Q: What is the target, and where does the binder sit on it?

A: It is a MarR-type helix-turn-helix domain protein from Thermoproteota. The site combines a helical surface of mixed nonpolar and charged residues with nearby strands, loops and an arginine-rich tail. All structures and outcomes here are computed predictions, without experimental confirmation.

Q: The target sequence is: MPAPGQRTKELKTFSAKVVTPEHIKRDPRKMKLLHIIAHVKAISEKGLTHLLYLLKTEKGIDLGYNFVVIGNKPMSKQVLDELMMLLYAGLIEHNPRNKKLQLTSQGAEFLEQNRLPDDEIRDILSAVDELKPKIEPIEMEVELAAGGRRGRRF

The starting design, an 80-residue minibinder, is: QDEEIDLEEELEALRETLKELDLGKFIEVVEFLASDPENINDFLRASSLADFAAEYGSEKAIKKAKKELEYWKKYLEENQ

Here is the predicted structure of the unmutated complex.
């Protein structure tokens, strides 16, 4: 761990460390997240964060993410960190038209080959189905913002 | 059971990460994002992208972090 105040030496030119599917399949939390995204087909970053918050607070399914809640909007850097890993591993992507997360073809194959046992994921996906109606207003708001193209970047 | 995210702690960590990436000129931008509840998600996104760029050394991630920070820098300049 670097000491406080220590500057990183010459790191601007360090070789790129590649995030690979092998790294992902050894992480049950990332695999559960991938299952959830596949199950809902398409979901915004905000919608997914809110869904994960409700899984924890309403269904008692704690995947290990921490949240800050401001104005009834849950946010989580840890969820964003996880999504970054899945994106750079090539397993998920943002749909360019509406910015929603979805599996890539590679991600769908990866999930098919590396599925978690049913008894580890079944209850999670059932709870997701029960919570999905609460996410729909968020998804519609995101679709409207994405359709404008003159709005903010995502 | 829930760990709260300490935004001041995240902001300090982001300052250090930005310096590590030679993006210290954007510290005022992330301070702006962290100061307004409406911008907290954008702050967290910037923090996550910067941390990823620093950890994995990806030139693509560094360029994306810089692009996102320049967007907010321009926003800040126009809405002073």
């Amino acid at each position: 761990m670097p000491a406080p105040g220590q500057r990183t030496k010459e790191l601007k030119t360090f070789s790129a460390k590649v995030v690979t599917p092998e790294h992902i399949k050894r992480d049950p939390r990332k695999m559960k997240l991938l299952h959830i995204i596949a199950h809902v087909k398409a979901i915004s970053e905000k919608g997914l964060t809110h869904l994960l918050y409700l899984l924890k607070t309403e269904k008692g399914i704690d995947l290990g993410y921490n949240f800050v809640v401001i104005g009834n909007k849950p946010m989580s850097k840890q969820v964003l960190d996880e999504l970054m890993m899945l994106l750079y591993a090539g397993l998920i992507e943002h749909n360019p038209r509406n910015k929603k997360l979805q599996l890539t073809s590679q991600g769908a194959e990866f999930l098919e080959q590396n599925r978690l046992p049913d008894d580890e994921i079944r209850d999670i996906l059932s709870a997701v189905d029960e919570l999905k109606p609460k996410i729909e207003p968020i998804e519609m708001e995101v679709e409207l913002a994405a359709g404008g193209r003159r709005g903010r970047r995502f | 059971q829930d760990e709260e995210i300490d935004l001041e702690e995240e902001l300090e960590a982001l300052r250090e990460t930005l310096k590590e990436l030679d993006l210290g000129k954007f510290i005022e931008v992330v301070e702006f994002l962290a100061s307004d509840p409406e911008n907290i998600n954008d702050f967290l996104r910037a923090s996550s992208l910067a941390d990823f760029a620093a950890e994995y050394g990806s030139e693509k991630a560094i360029k994306k972090a810089k692009k996102e920070l320049e967007y907010w820098k321009k926003y800040l300049e126009e809405n002073q």

How do they meet?

A: The binder's third helix lies against target residues including Lys77, Asp81 and Met84, while its fourth reaches the target's Tyr88 and tail. Each trial mutates the template, meaning the best design so far, and is compared with it.

Q: How does the first trial, Q1R+G57L, fare?

A: It ranks far worse. Binder Gln1 has no stable target contact, and Gly57, in the loop after helix 3, only grazes target Phe14, Ser15 and Ala16. With arginine and leucine there, the binder cannot be placed reliably. The loop may need glycine's flexibility, but the two mutations are not separated.

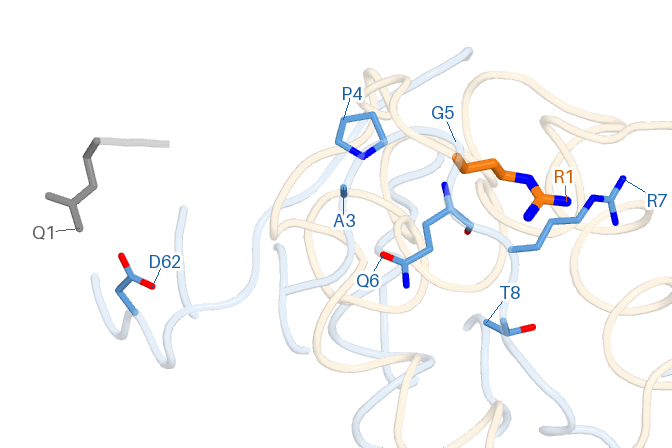
Q1R overlaid on the earlier pose near target Gln6, Arg7 and Asp62, with the old side chain gray, the new one orange and target residues blue. Dashes in these pictures mark polar contacts in a single prediction; a bond that most other predictions lack is treated as absent in the text.

Q: What about L44A, in helix 3?

A: It is predicted to be very harmful. Binder Leu44 rests against target Lys77, and with alanine no convincing complex forms. A lone methyl group probably leaves too little nonpolar packing here.

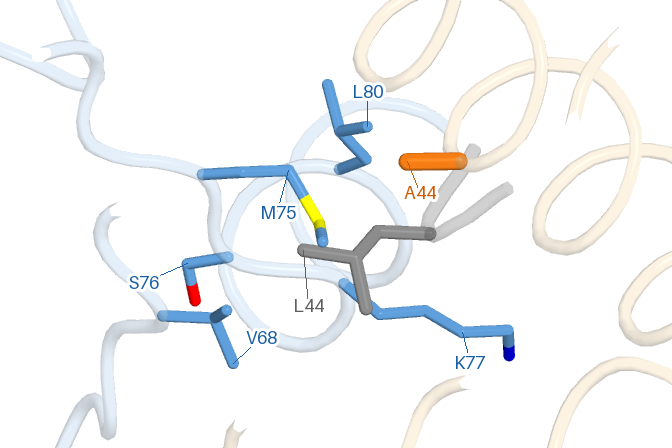
L44A with target Met75, Lys77 and Leu80.

Q: And F52V, further along that helix?

A: This ranks better and becomes the template. Binder Phe52 touches target Val19, Met84, Met85 and Tyr88, whereas valine keeps only Met84 and Tyr88. The binder shifts, bringing its Arg45 against target Met84 and its Ser48 against target Lys77, though Arg45 also nears the like-charged Arg152 in the target's tail. The smaller side chain may let the helix settle better in this sequence.

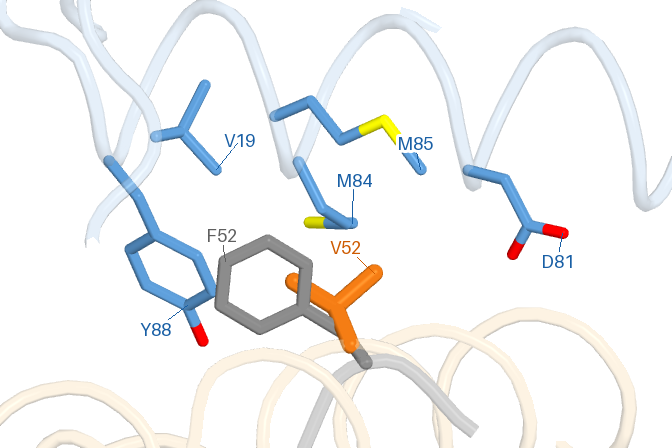
F52V with target Val19, Met84, Met85 and Tyr88.

Q: What does R45I+K64Y do?

A: It is expected to reduce affinity sharply. Binder Arg45 forms a salt bridge with target Glu45 and touches Met84 and Phe154; isoleucine meets target Glu45 and Leu80 but cannot pair charges. In helix 4, the new Tyr64 keeps lysine's contact with target Tyr88 and adds Leu87, and the binder moves. The lost salt bridge is a plausible cause, though neither mutation is tested alone.

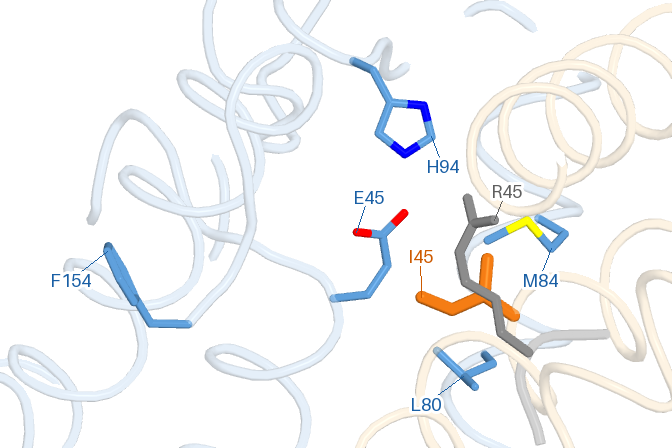
R45I with target Glu45, Leu80, Met84 and Phe154.

Q: How does D42Y+A61V turn out?

A: The pair ranks far worse. In the template, binder Asp42 in helix 3 pairs with target Arg150, and Ala61 in helix 4 sits against target Tyr88. The variant has no dependable placement, which could reflect the lost charge, the added bulk or both.

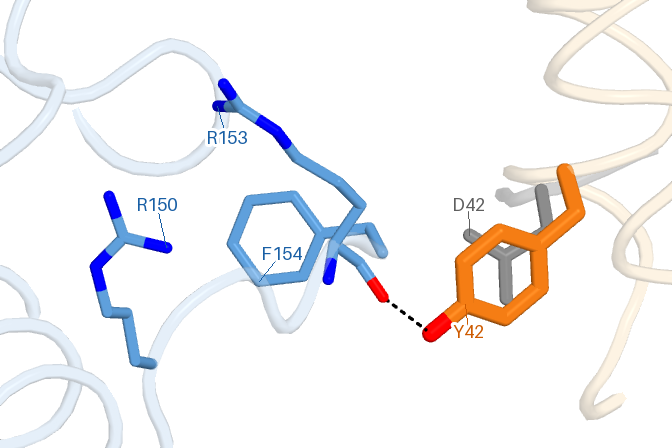
D42Y with target Arg150, Arg153 and Phe154.

Q: And A61V by itself?

A: That too is predicted to be very harmful. Valine still touches target Tyr88, but the binder shifts, its Ser48 no longer rests on target Lys77, and its Glu68 loses a salt bridge to target Arg152. Alanine seems to allow a close approach that a branched side chain prevents. The effect of D42Y alone remains unknown.

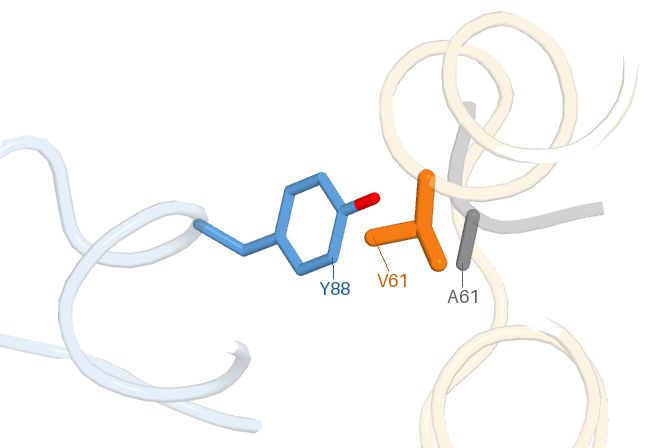
A61V with target Tyr88.

Q: What happens with E68K+Y71T, both in helix 4?

A: Predicted affinity falls steeply. Binder Glu68 pairs with target Arg152, while Tyr71 leans on that arginine and hydrogen bonds to the backbone of target Arg150. The variant finds no reliable position. Lysine may repel the positive tail and threonine may be too short to reach it, but their effects cannot be told apart.

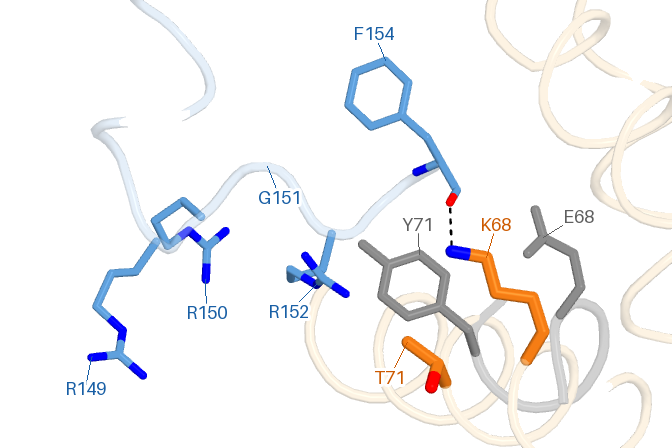
E68K+Y71T with target Arg150, Gly151 and Arg152.

Q: What comes of D2E+Y56L?

A: It is predicted to be helpful, and both mutations carry forward. In the binder's opening loop, Glu2 keeps aspartate's hydrogen bond to target Tyr53 and also reaches Val69. At the end of helix 3, Tyr56 touches target Lys17, Val18, Val19 and Met85, whereas leucine touches Val19 and Tyr88. Either the longer acid or the more compact nonpolar side chain could account for the gain.

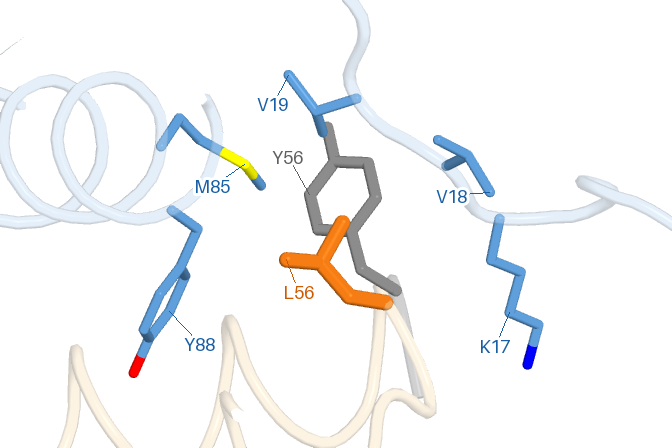
Y56L with target Lys17, Val19, Met85 and Tyr88.

Q: How about S48A, in the middle of helix 3?

A: It ranks far worse. Binder Ser48 lies against target Lys77 and Leu80, and hydrogen bonds to the backbone of Leu80 and Asp81 and to the Asp81 side chain. Alanine lacks only the hydroxyl, yet the complex becomes uncertain, suggesting that these bonds anchor the helix.

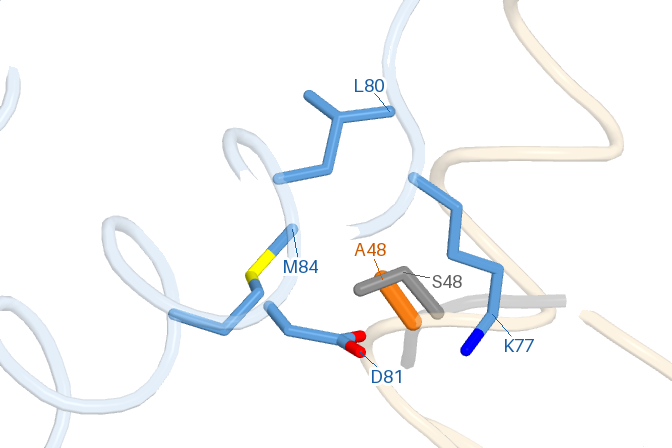
S48A with target Lys77, Leu80 and Asp81.

Q: And next door, S47D?

A: A large reduction in affinity is expected. Binder Ser47 touches target Lys77, so aspartate might seem a natural partner, but the variant cannot be positioned with confidence. The contacts do not explain why.

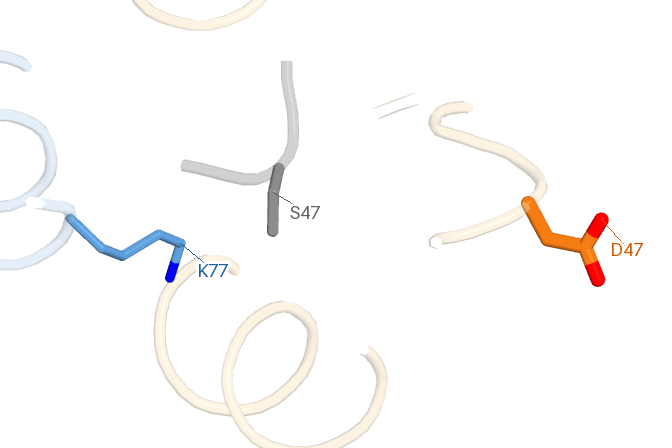
S47D overlaid on the earlier pose, with target Lys77.

Q: Where does L56W rank?

A: It ranks worse. Binder Leu56 touches target Val19 and Tyr88; tryptophan keeps Val19 but trades Tyr88 for Met85, and the binder shifts. Its large ring may be awkward to accommodate at this end of the helix.

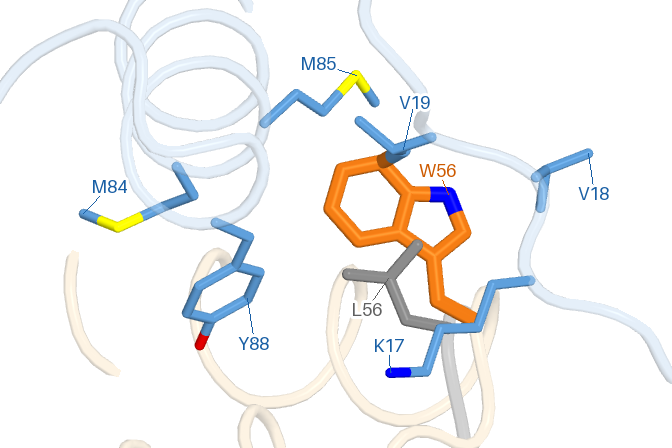
L56W with target Val19, Met85 and Tyr88.

Q: What is the prediction for L49R, in helix 3?

A: It is predicted to be very harmful. Binder Leu49 lies on target Met84, and arginine leaves no credible arrangement of the two proteins. Placing a charge against this nonpolar patch is probably costly.

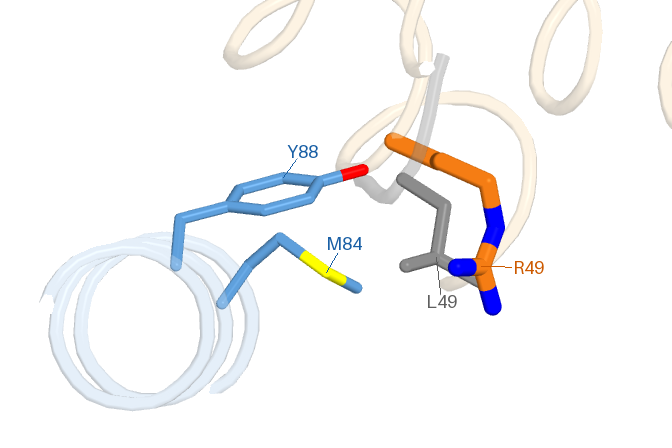
L49R with target Met84 and Tyr88.

Q: What about K64M, in helix 4?

A: It is expected to enhance affinity and joins the template. Both side chains touch target Tyr88, but methionine offers similar reach without a charge, which may suit the ring better. Elsewhere, binder Asn39 gains a hydrogen bond and Asp42 a salt bridge to target Arg152, replacing its contacts with binder Glu68 and Tyr71. Binder Arg45 is no longer close to that arginine and now touches target Leu80.

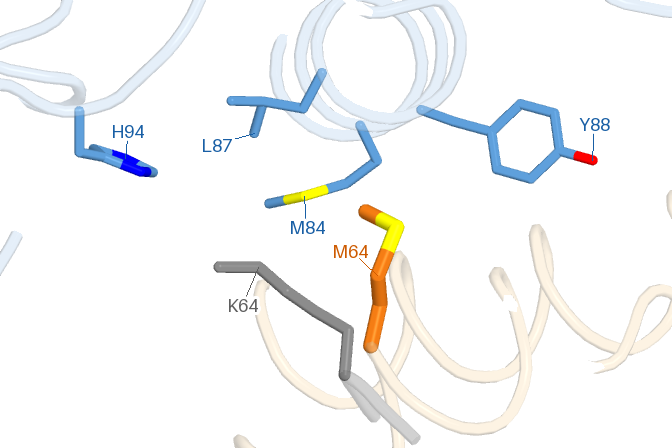
K64M with target Met84, Leu87 and Tyr88.

Q: How does E2A compare?

A: It ranks about the same, so the template stays. Binder Glu2 hydrogen bonds to target Tyr53 and touches Val69, while alanine only brushes Phe67 and Val69. Those contacts appear dispensable, hinting that Y56L matters more in the earlier pair.

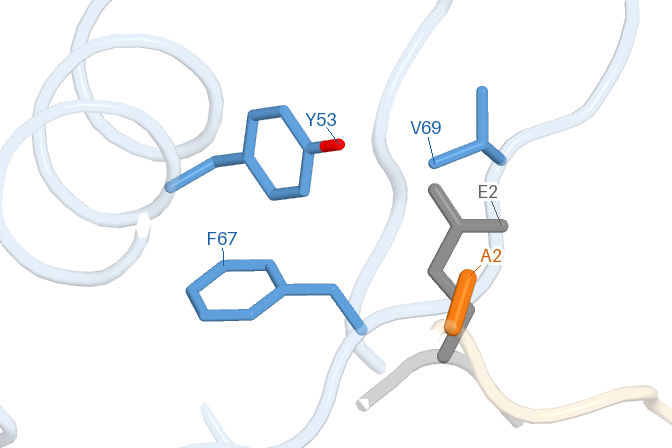
E2A with target Tyr53, Phe67 and Val69.

Q: And V52F+L56M?

A: The pair is predicted to be harmless, with no gain, and is not kept. Binder Val52 touches target Met84 and Met85, and phenylalanine adds Val19 and Tyr88. Methionine keeps leucine's contacts with target Val19 and Tyr88 but swaps Met85 for Lys17. Binder Ser48 loses its bond to the backbone of target Leu80. Phenylalanine is tolerated here, so valine's earlier advantage may depend on its neighbours.

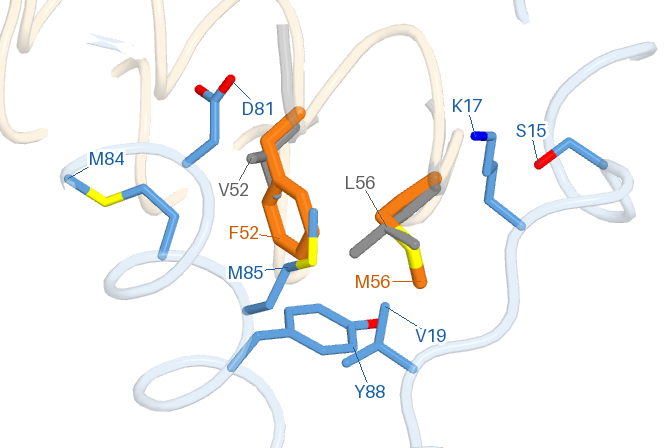
V52F+L56M with target Lys17, Val19, Met84, Met85 and Tyr88.

Q: What does E3P do in the opening loop?

A: Expected affinity is essentially unchanged, and the template stands. Binder Glu3 hydrogen bonds to target Asn66 and, backbone to backbone, to Phe67. Proline makes neither bond and only skims target Phe67 and Val68, while binder Met64 gains target Leu87. These loop bonds seem to contribute little.

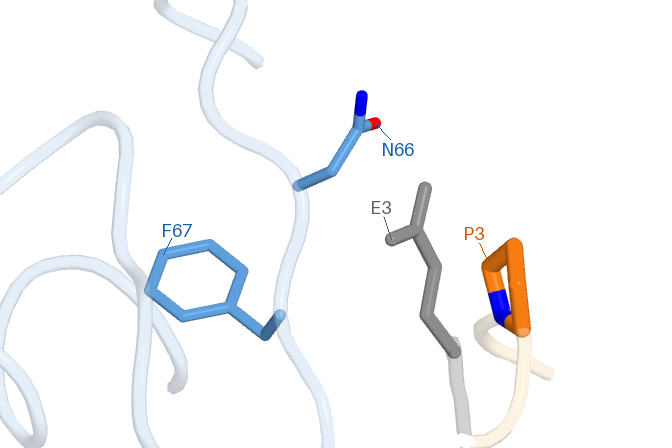
E3P with target Asn66 and Phe67.

Q: How does L56T fare?

A: It ranks about level with the template and is not adopted. Binder Leu56 now touches target Val19, Met85 and Tyr88, and threonine keeps only Tyr88. Binder Ser48 loses its bond to target Leu80, and binder Asp51 nears the like-charged target Asp81. New packing of binder Leu44 on target Lys77 and binder Val52 on target Tyr88 may compensate.

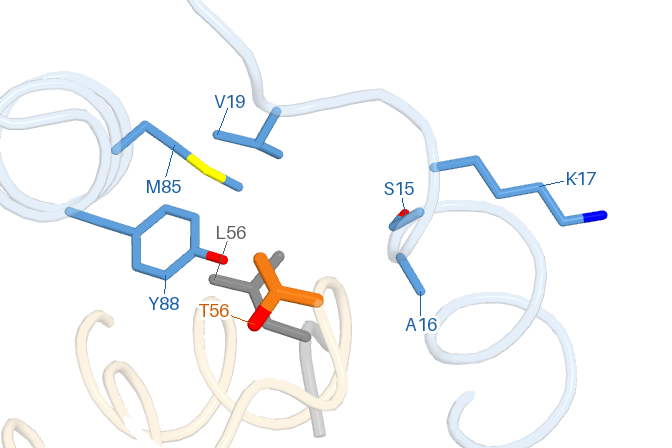
L56T with target Val19, Met85 and Tyr88.

Q: What about L44D?

A: It is predicted to be very harmful. Binder Leu44 now rests on target Met75, whereas aspartate hardly reaches Met75 or Leu80. The binder shifts, and its opening loop loses contacts with target Asn66 and Val69. Together with L44A, this suggests a need for nonpolar bulk here.

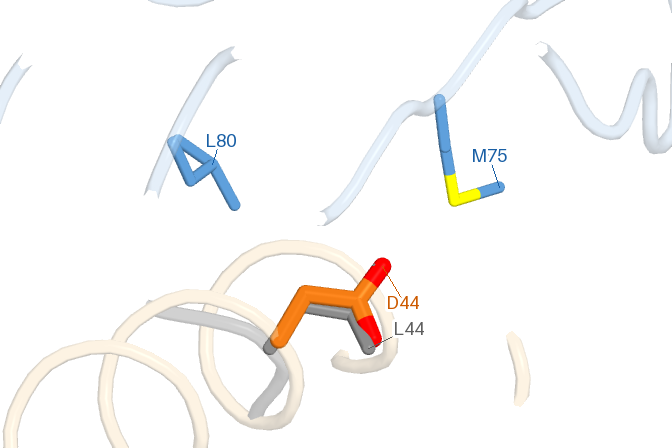
L44D with target Met75 and Leu80.

Q: Which design is best overall?

A: The one carrying D2E+F52V+Y56L+K64M, which ranks far better than the start and has a confidently predicted interface.

Its sequence is: QEEEIDLEEELEALRETLKELDLGKFIEVVEFLASDPENINDFLRASSLADVAAELGSEKAIKMAKKELEYWKKYLEENQ

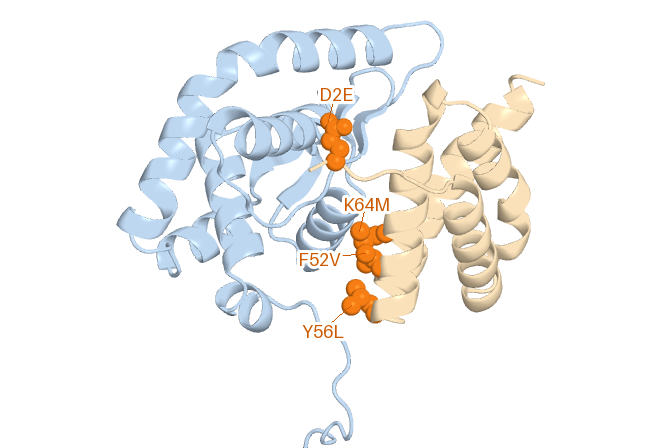
The final complex, with the target pale blue, the binder pale orange and side chains that differ from the start as orange spheres.

Q: What does this target want from a binder?

A: The predictions favor an interface built on binder helix 3. It has a hydroxyl at 48 for target Leu80 and Asp81, leucines at 44 and 49 for target Met75 and Met84, and probably arginine at 45 for target Glu45. Around target Tyr88, they favor a small alanine at binder position 61 and uncharged methionine at 64. Valine suits binder position 52 and leucine suits 56, with some latitude at both, while positions 2 and 3 appear tolerant.

On the binder, the predictions argue against alanine at 44 or 48, aspartate at 44 or 47, arginine at 49, tryptophan at 56 and valine at 61. Less directly, the paired mutations suggest keeping binder Gly57 and the acidic and aromatic side chains facing the target's arginine-rich tail.